# Reshaping a minibinder against YdfA

The surface covered by this helical minibinder lies on YdfA, a protein from Enterobacteriaceae, and the sequence used may represent only one domain. Tyrosines and tryptophans are spread across the site, with a proline-containing loop and short helix in one part, and strand residues bordered by acidic side chains in another.

Target sequence: MSTHSTISVLCRDGLVRTVYCHQDGYLQHNGRILAEYYNSREAAEALVAPGNIWYLRPRCDRPEGHCEETPADGVTLYFGDCWSPPHIDPRVYHAARVYPDTDTALAEEDYADIGYHYVCDGNCWFVRNLTVRGWKYRPLRDALRGCKR

Starting binder: MSLLELQLDFLDYLLKNFELEEQYRQVVEQIKEVGENGEISSRKLGDNARPLLINVRQSAVRGSKEAFKKAKRLKKRIDKEMAGQ

Modelled complex:
């Protein structure tokens, strides 16, 4: 069983790009990786640009041969690095969802089977734990301080 | 109903009950076809269902709240069957 998450980035073009991340969406894994390795708009944009994510790792520069069967160590694996239907470009198949603003993205991404929403506003990461009733969006670094034990 | 049949019903529901942008409709149709032909495992089909449900909602133009609620319930049944094997 895996903790699912979404990752939203307010990009330089003013649009919000949101991707699904299949594995390990909880604070101690995805939260820490986002805060430590994807801590600039440029890095966050690069992370979400290829589309939906199977699992998140510190790097997202995919080397030749990086796939589900032979993944490179420490490199994010995208659904597009896995199987896709014949004749369908996996980048189209798993493309990021595009929204006009963060409020719209958050409203549309509020699914019962997603455990965490991560949002980069260009300067900071924010997070909401959807598995806990009444959890509000808060700065990711604050949430990480609460889970270090 | 088998896990595969439930998964294919879910994809069929998306195609029939949402007005999808052409590229997303083609993706859902292709996934359904390969699932019907046995070219993708029930596990991999299930793993792809969640991002498709989310993407399909963005594609839907109108009247979709009730349709989306039912799609979510079908997805929950898929998740239960996958957990139970």

At the start, the binder's helix 2 lay against target Trp83, Pro85, Ile88, Val92 and Tyr93. Its helix 3 crossed target Trp54, Phe79, Tyr20 and Arg97, and its helix 4 reached target Tyr111.

All structures and effects described here were computed by prediction, and none was measured. Each mutant was built on the baseline, the best design so far, and its replacements were carried forward only where stated.

## 1. V27E+K75R

Binder Val27, in helix 2, rested on target Ile88 and Tyr93, while binder Lys75, in helix 4, had no steady partner. After V27E+K75R, the binder was predicted to bind more loosely. It could not be placed reliably. A carboxylate against a hydrophobic patch is the plausible cause, though the replacements were not separated.

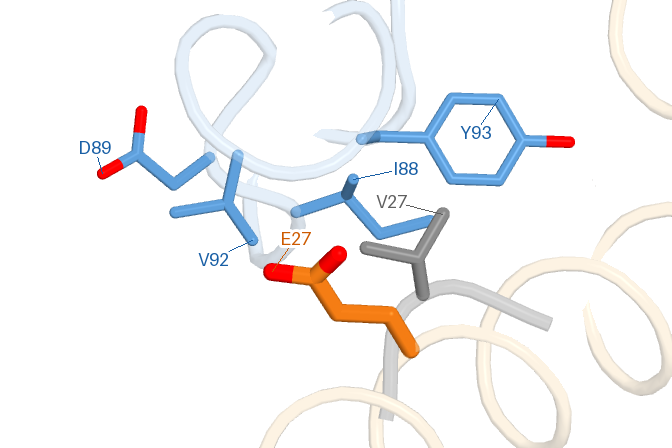
V27E beside target Ile88, Val92 and Tyr93, with the old side chain gray, the new one orange and target residues blue. Throughout, dashed lines are the polar contacts of just the one model drawn; some don't hold up in repeat predictions, and the text doesn't count them.

## 2. Q23F

Gln23, in the binder's helix 2, touched target Val92. The Q23F mutant was expected to bind more tightly than the baseline, and replaced it. The ring reached target Ile88 and Tyr93 as well, and this packing apparently outweighed the loss of helix 3 hydrogen bonds to target Arg97 and Val98.

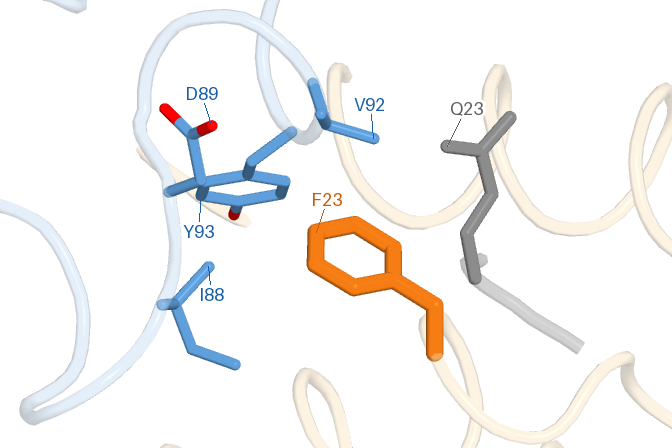
Q23F with target Ile88, Val92 and Tyr93.

## 3. L4A

Binder Leu4 sat in helix 1, without lasting target contact. With L4A, predicted binding went down against the baseline, and the pose became uncertain. Contacts do not explain this; perhaps the leucine supported the binder's own fold.

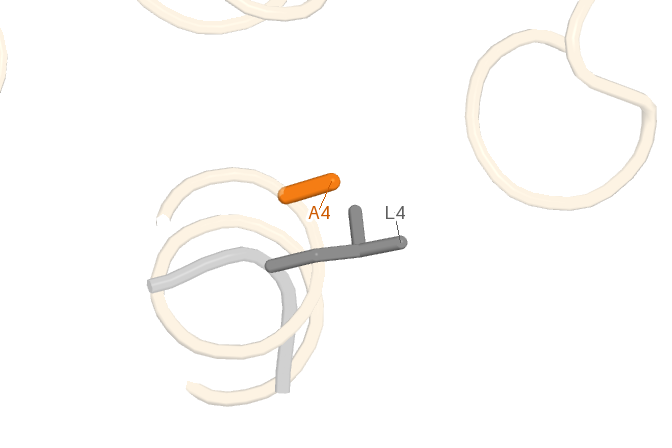
L4A, with no target residue near enough to draw.

## 4. F23W+D47L

Binder Phe23 covered target Ile88, Val92 and Tyr93. Binder Asp47, in helix 3, lay against target Trp54 and hydrogen-bonded to His22. In the prediction, F23W+D47L behaved as a severely compromised binder. No dependable pose emerged, and either the larger ring or the lost polar group could have been responsible.

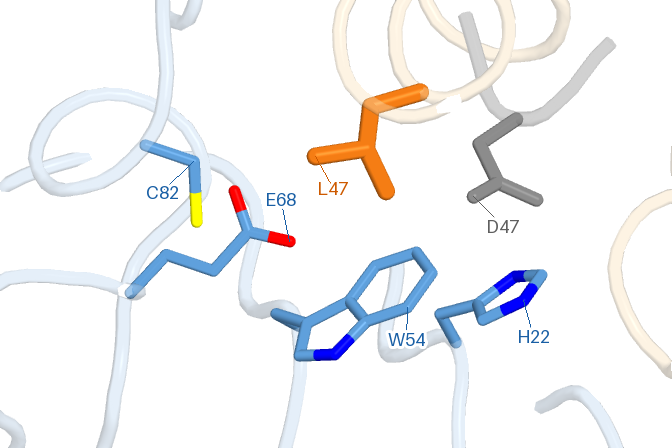
D47L near target His22, Trp54 and Glu68.

## 5. Q26W

Gln26, in the binder's helix 2, only grazed target Ile88. With the binder carrying Q26W, affinity was predicted to fall sharply. The complex was poorly defined, leaving the cause open, although an indole may be too bulky for this edge position.

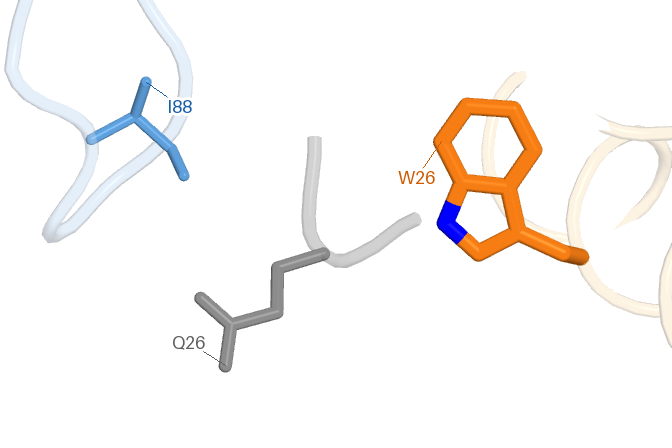
Q26W beside target Ile88, with the mutant laid onto the earlier design's pose.

## 6. F23Q+I54M

This mutant gave up the binder's Phe23 ring over target Ile88, Val92 and Tyr93. It also replaced Ile54 in helix 3, which touched target Tyr20, Arg97 and Tyr111. The predicted outcome was a gain of affinity, making this the baseline.

The pose shifted, and Met54 kept the isoleucine's partners while adding target Ile114, probably through its longer, flexible chain. Binder Gln23 again touched only target Val92. Since I54M was now the sole difference from the starting design, the advantage over that design belonged to methionine.

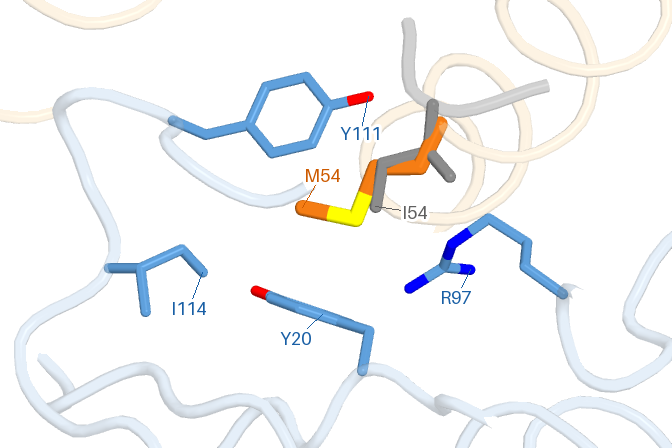
I54M among target Tyr20, Arg97, Tyr111 and Ile114.

## 7. N48A+R50P+P51I

In the binder's helix 3, Asn48 touched target Trp83. Binder Arg50 met target His4 and Tyr20 and formed a salt bridge with Asp113, while binder Pro51 faced target Tyr20, Asn52, Phe79 and His94. After N48A+R50P+P51I, the binder was predicted to bind more tightly, and all three were kept.

Ala48 now met target Tyr93, Pro50 retained only target Tyr20, and Ile51 added target Tyr93 to the old proline's partners. Better hydrophobic packing among the rings may have paid for the lost salt bridge, but no single replacement can take the credit.

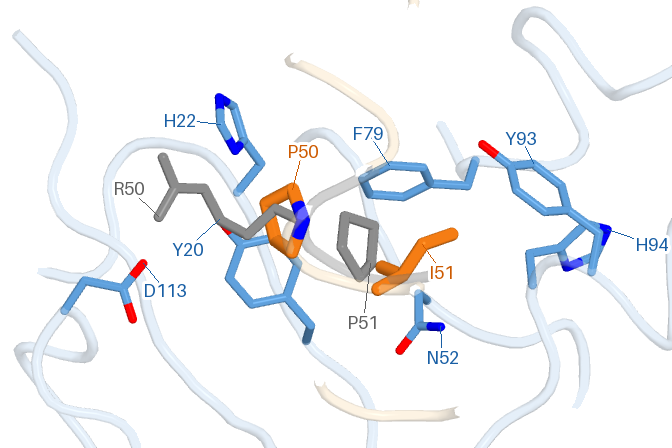
P51I and R50P with target Tyr20, Phe79, Tyr93, His94 and Asp113.

## 8. K44R

Binder Lys44, in helix 3, leaned on target Trp83 and formed a salt bridge with Glu68. The K44R mutant was expected to bind about as well as the baseline, and was not retained. Arginine made the same contacts, as one might expect from another long, positive side chain.

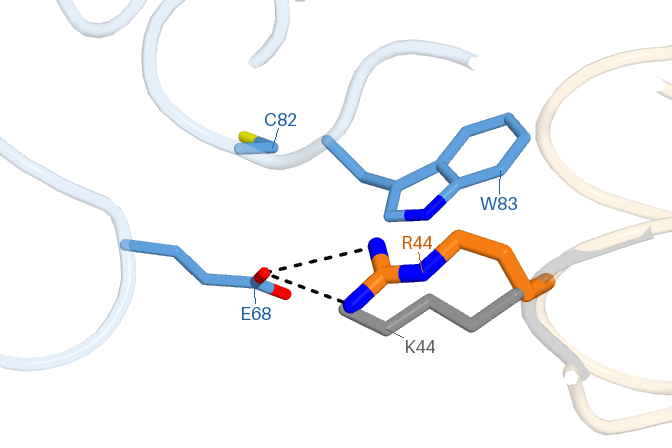
K44R beside target Glu68 and Trp83.

## 9. M54E+Q58V

Binder Met54 nestled among target Tyr20, Arg97, Tyr111 and Ile114. A helical turn further on, binder Gln58 touched target Arg97 and hydrogen-bonded to the Val98 backbone. M54E+Q58V sent predicted binding far below the baseline, with no trustworthy pose. Glutamate probably suited the largely hydrophobic pocket poorly, and valine has no side-chain group for hydrogen bonding.

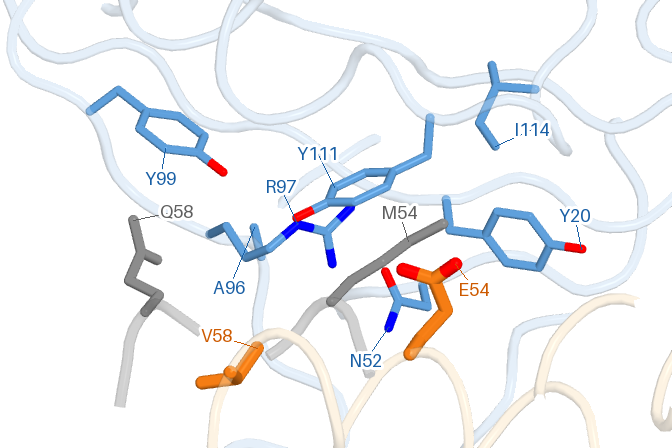
M54E and Q58V with target Tyr20, Arg97, Tyr99, Tyr111 and Ile114.

## 10. D79E

Asp79, in the binder's helix 4, sat near the like charge of target Asp113. D79E behaved as a much weaker binder in the model. Glu79 hydrogen-bonded to target His4, but the pose shifted and helix 2 lost some contacts with target Val92, Pro85 and Tyr93. The longer acid may have favored a poorer overall placement.

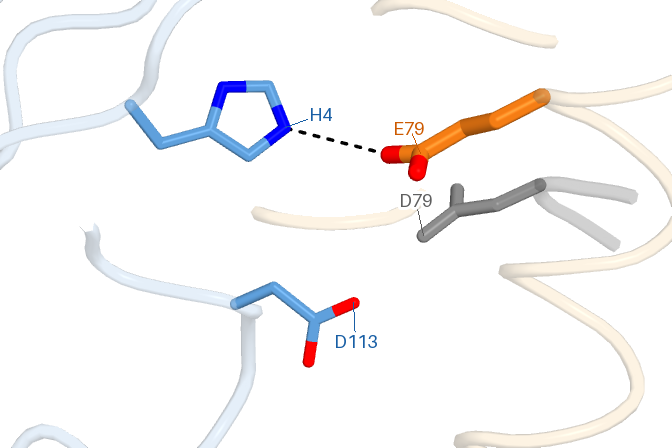
D79E with target His4 and Asp113.

## 11. D47Y

Binder Asp47 rested on target Trp54, close to the negative charge of Glu68. With D47Y in place, computed affinity fell steeply. Tyrosine kept the Trp54 contact and hydrogen-bonded to target Glu68, yet binder Val34 left target Trp83 and binder Ile51 left target Tyr20. Accommodating the ring seems to have cost packing elsewhere.

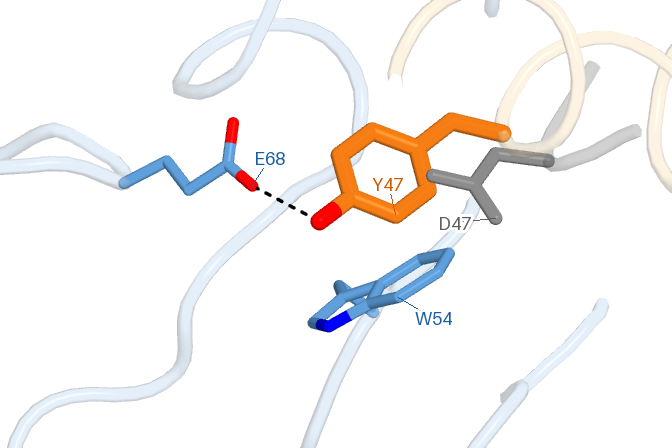
D47Y beside target Trp54 and Glu68.

## 12. Y24L+F68V

Binder Tyr24, in helix 2, touched target Val92 and Tyr93, hydrogen-bonding to the latter's backbone. Binder Phe68, in helix 4, met target Tyr111. The prediction for Y24L+F68V was a large loss of affinity. Neither new side chain held a steady contact, suggesting that the rings supplied needed reach.

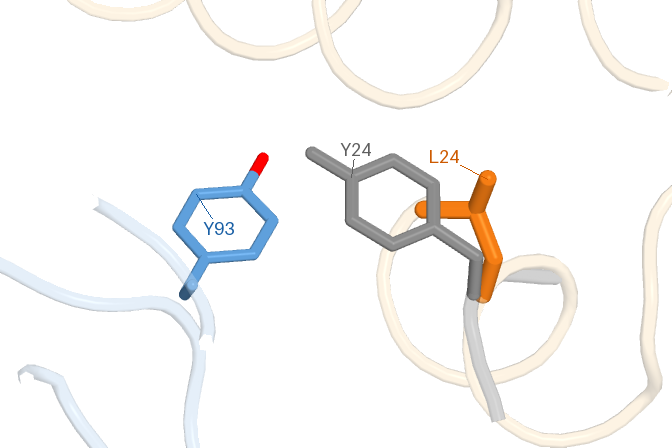
Y24L near target Tyr93, with the old binder laid onto the new pose.

## 13. V34Y+I51W+M54L

Binder Val34, in helix 2, touched target Trp83 and Pro86. Binder Ile51 and Met54 shared target Tyr20 and reached Phe79 and Tyr111 respectively, among other partners. After V34Y+I51W+M54L, the binder was predicted to bind far more loosely. Its placement was unresolved; the added rings may have overcrowded the interface.

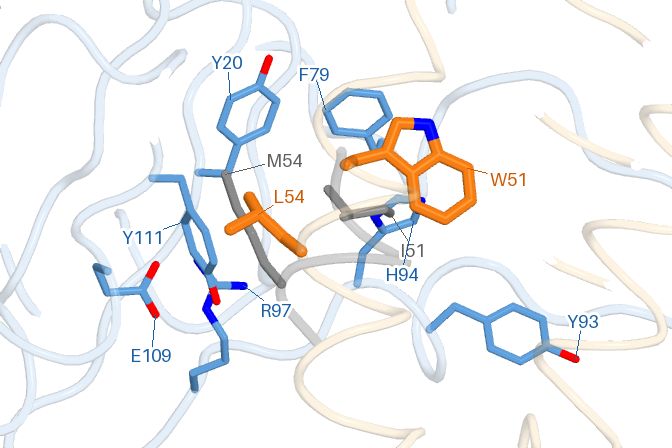
I51W and M54L among target Tyr20, Phe79, Tyr93, Arg97 and Tyr111.

## 14. D47T+P50G

Binder Asp47 and Pro50 lay on target Trp54 and Tyr20 respectively. The D47T+P50G mutant was expected to bind much less tightly than the baseline. Threonine touched target Phe79 instead, and glycine had no steady partner. Lost packing, perhaps with a more flexible helix 3, could account for this.

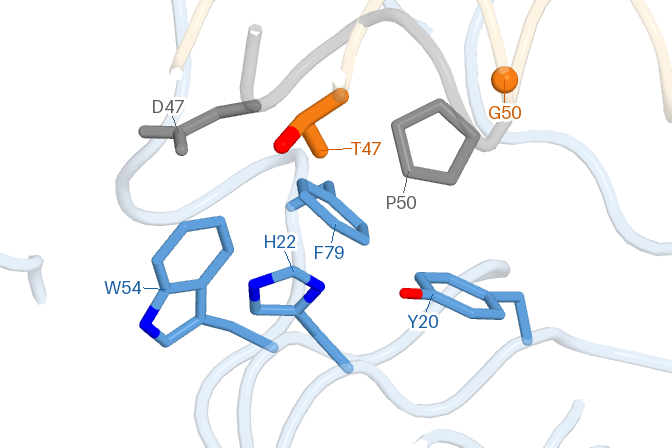
D47T and P50G with target Tyr20, Trp54 and Phe79.

## 15. L52H+K75N

Binder Leu52, in helix 3, pressed against target Tyr93, and binder Lys75 by now formed a salt bridge with target Asp113. With L52H+K75N, modelled binding dropped far below the baseline. His52 touched and hydrogen-bonded to target Tyr93, while Asn75 bonded to the target's Tyr111 backbone. These bonds apparently did not make up for a nonpolar side chain and a charge pair.

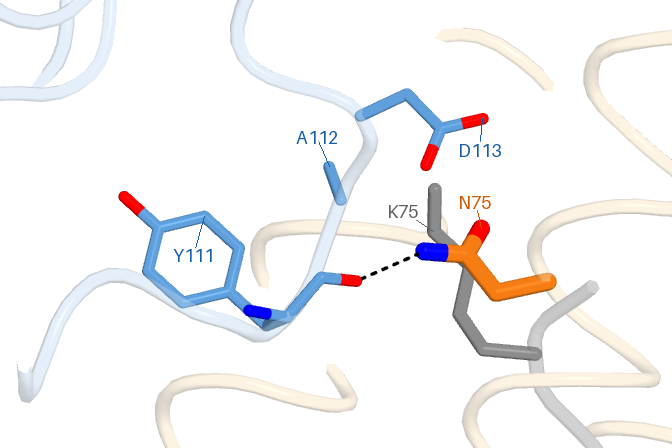
K75N near target Tyr111, Ala112 and Asp113.

## 16. D47N+F68L

Binder Asp47 touched target Trp54 near Glu68, and binder Phe68 contacted target Tyr111. D47N+F68L was modelled as a badly compromised binder. Asparagine stayed on Trp54, but Leu68 had no steady contact, and binder Leu53 also lost target Tyr111. That makes the missing ring a suspect, although the missing charge may have mattered too.

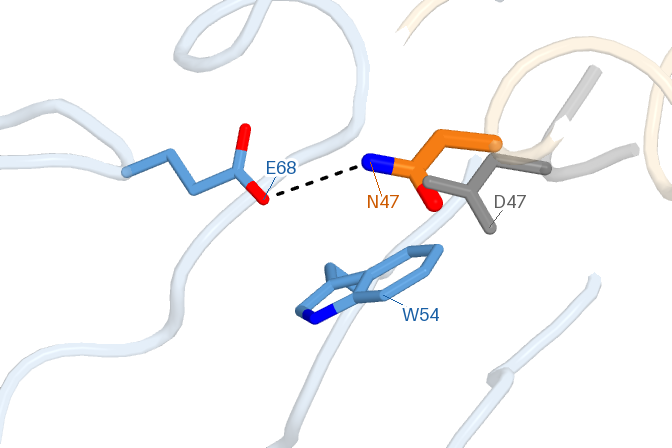
D47N beside target Trp54 and Glu68.

## 17. K44F+A48I

Binder Lys44 paired with target Glu68 and touched Trp83, while binder Ala48 met target Tyr93. With the binder carrying K44F+A48I, affinity was predicted to rise, and this became the baseline.

Phe44 gave up the salt bridge and lay on target Trp83 and Pro85, while Ile48 stayed on target Tyr93. Nearby, binder Ile31 moved onto target Ile88, and Ile40 in the binder's loop gained target Pro85. Together the replacements probably covered this hydrophobic stretch more closely.

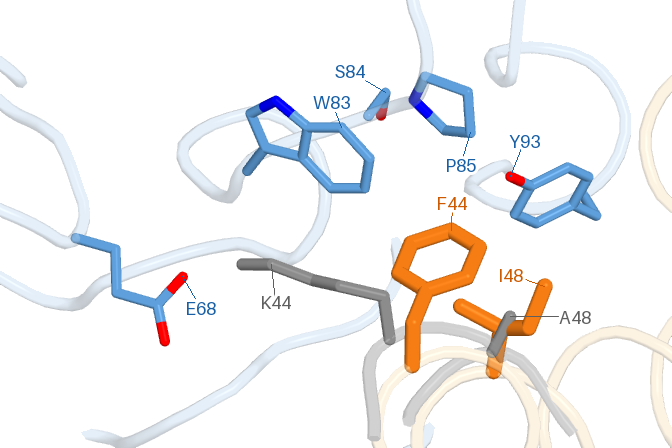
K44F and A48I with target Glu68, Trp83, Pro85 and Tyr93.

## 18. M54V+N55D

Binder Met54 still reached target Tyr20, Arg97, Tyr111 and Ile114. Its neighbor Asn55 touched target Tyr93 and hydrogen-bonded to Arg97 and the Ala95 backbone. The predicted result of M54V+N55D was a large loss of affinity, without a reliable pose. Valine may have been too short, and aspartate lacks the amide that can donate a hydrogen bond to a backbone carbonyl.

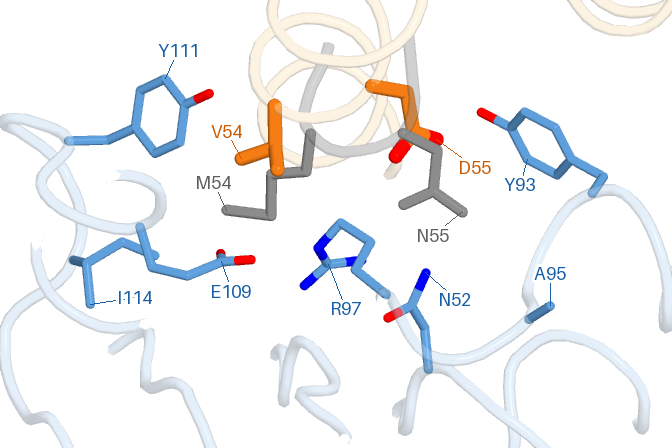
N55D and M54V with target Tyr93, Ala95, Arg97, Tyr111 and Ile114.

## 19. I51P+Q58E

Binder Ile51 contacted target Tyr20, Asn52, Phe79 and Tyr93, and binder Gln58 held target Arg97 and the Val98 backbone. After I51P+Q58E, the binder was expected to bind much more loosely. Proline reached only target Tyr20 and His94, and glutamate merely brushed target Arg97 despite their opposite charges. Thinner packing and the lost backbone hydrogen bond are both plausible causes.

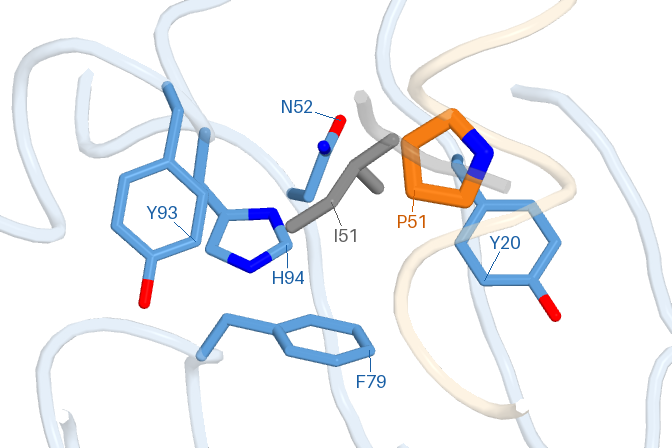
I51P among target Tyr20, Asn52, Phe79, Tyr93 and His94.

## What YdfA wants from a binder

The best design was mutant 17, which differed from the start by K44F+N48I+R50P+P51I+I54M. It was predicted to bind far better than the starting binder, with a confidently modelled interface.

Final binder: MSLLELQLDFLDYLLKNFELEEQYRQVVEQIKEVGENGEISSRFLGDIAPILLMNVRQSAVRGSKEAFKKAKRLKKRIDKEMAGQ

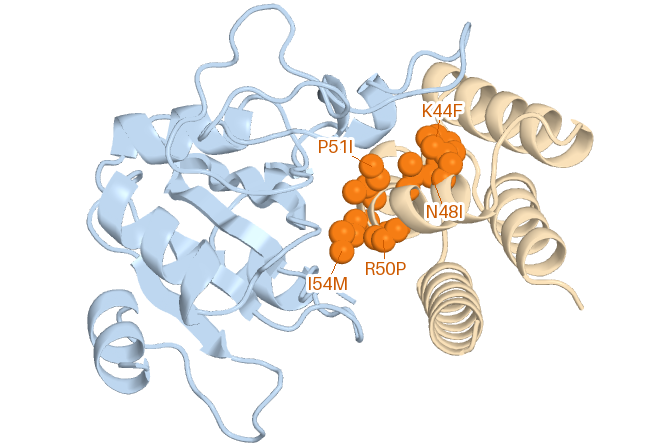
The final complex, with the target pale blue, the binder pale orange and side chains that differ from the start as orange spheres.

The predictions favor a hydrophobic face on the binder's helix 3. The clearest case is Met54, which reached target Ile114. Phe44 against target Trp83 and Pro85, Ile48 and Ile51 against target Tyr93, and Pro50 against target Tyr20 were favored in combination, even at the cost of salt bridges.

Around that face, they favor keeping the binder's nonpolar Val27 and Leu52, aromatic Tyr24 and Phe68, hydrogen-bonding amides Asn55 and Gln58, and positive Lys75, although this evidence came from combined replacements. Binder Asp47 and Asp79 fared better than every alternative tried, despite nearby target acids, and Leu4 mattered without any steady contact.

The predictions argue against tryptophan at binder position 26 and, less directly, against acids at 27, 54, 55 and 58 or an oversized ring at 51. They favor preserving the packing across the whole site over gaining a local hydrogen bond that disturbs it.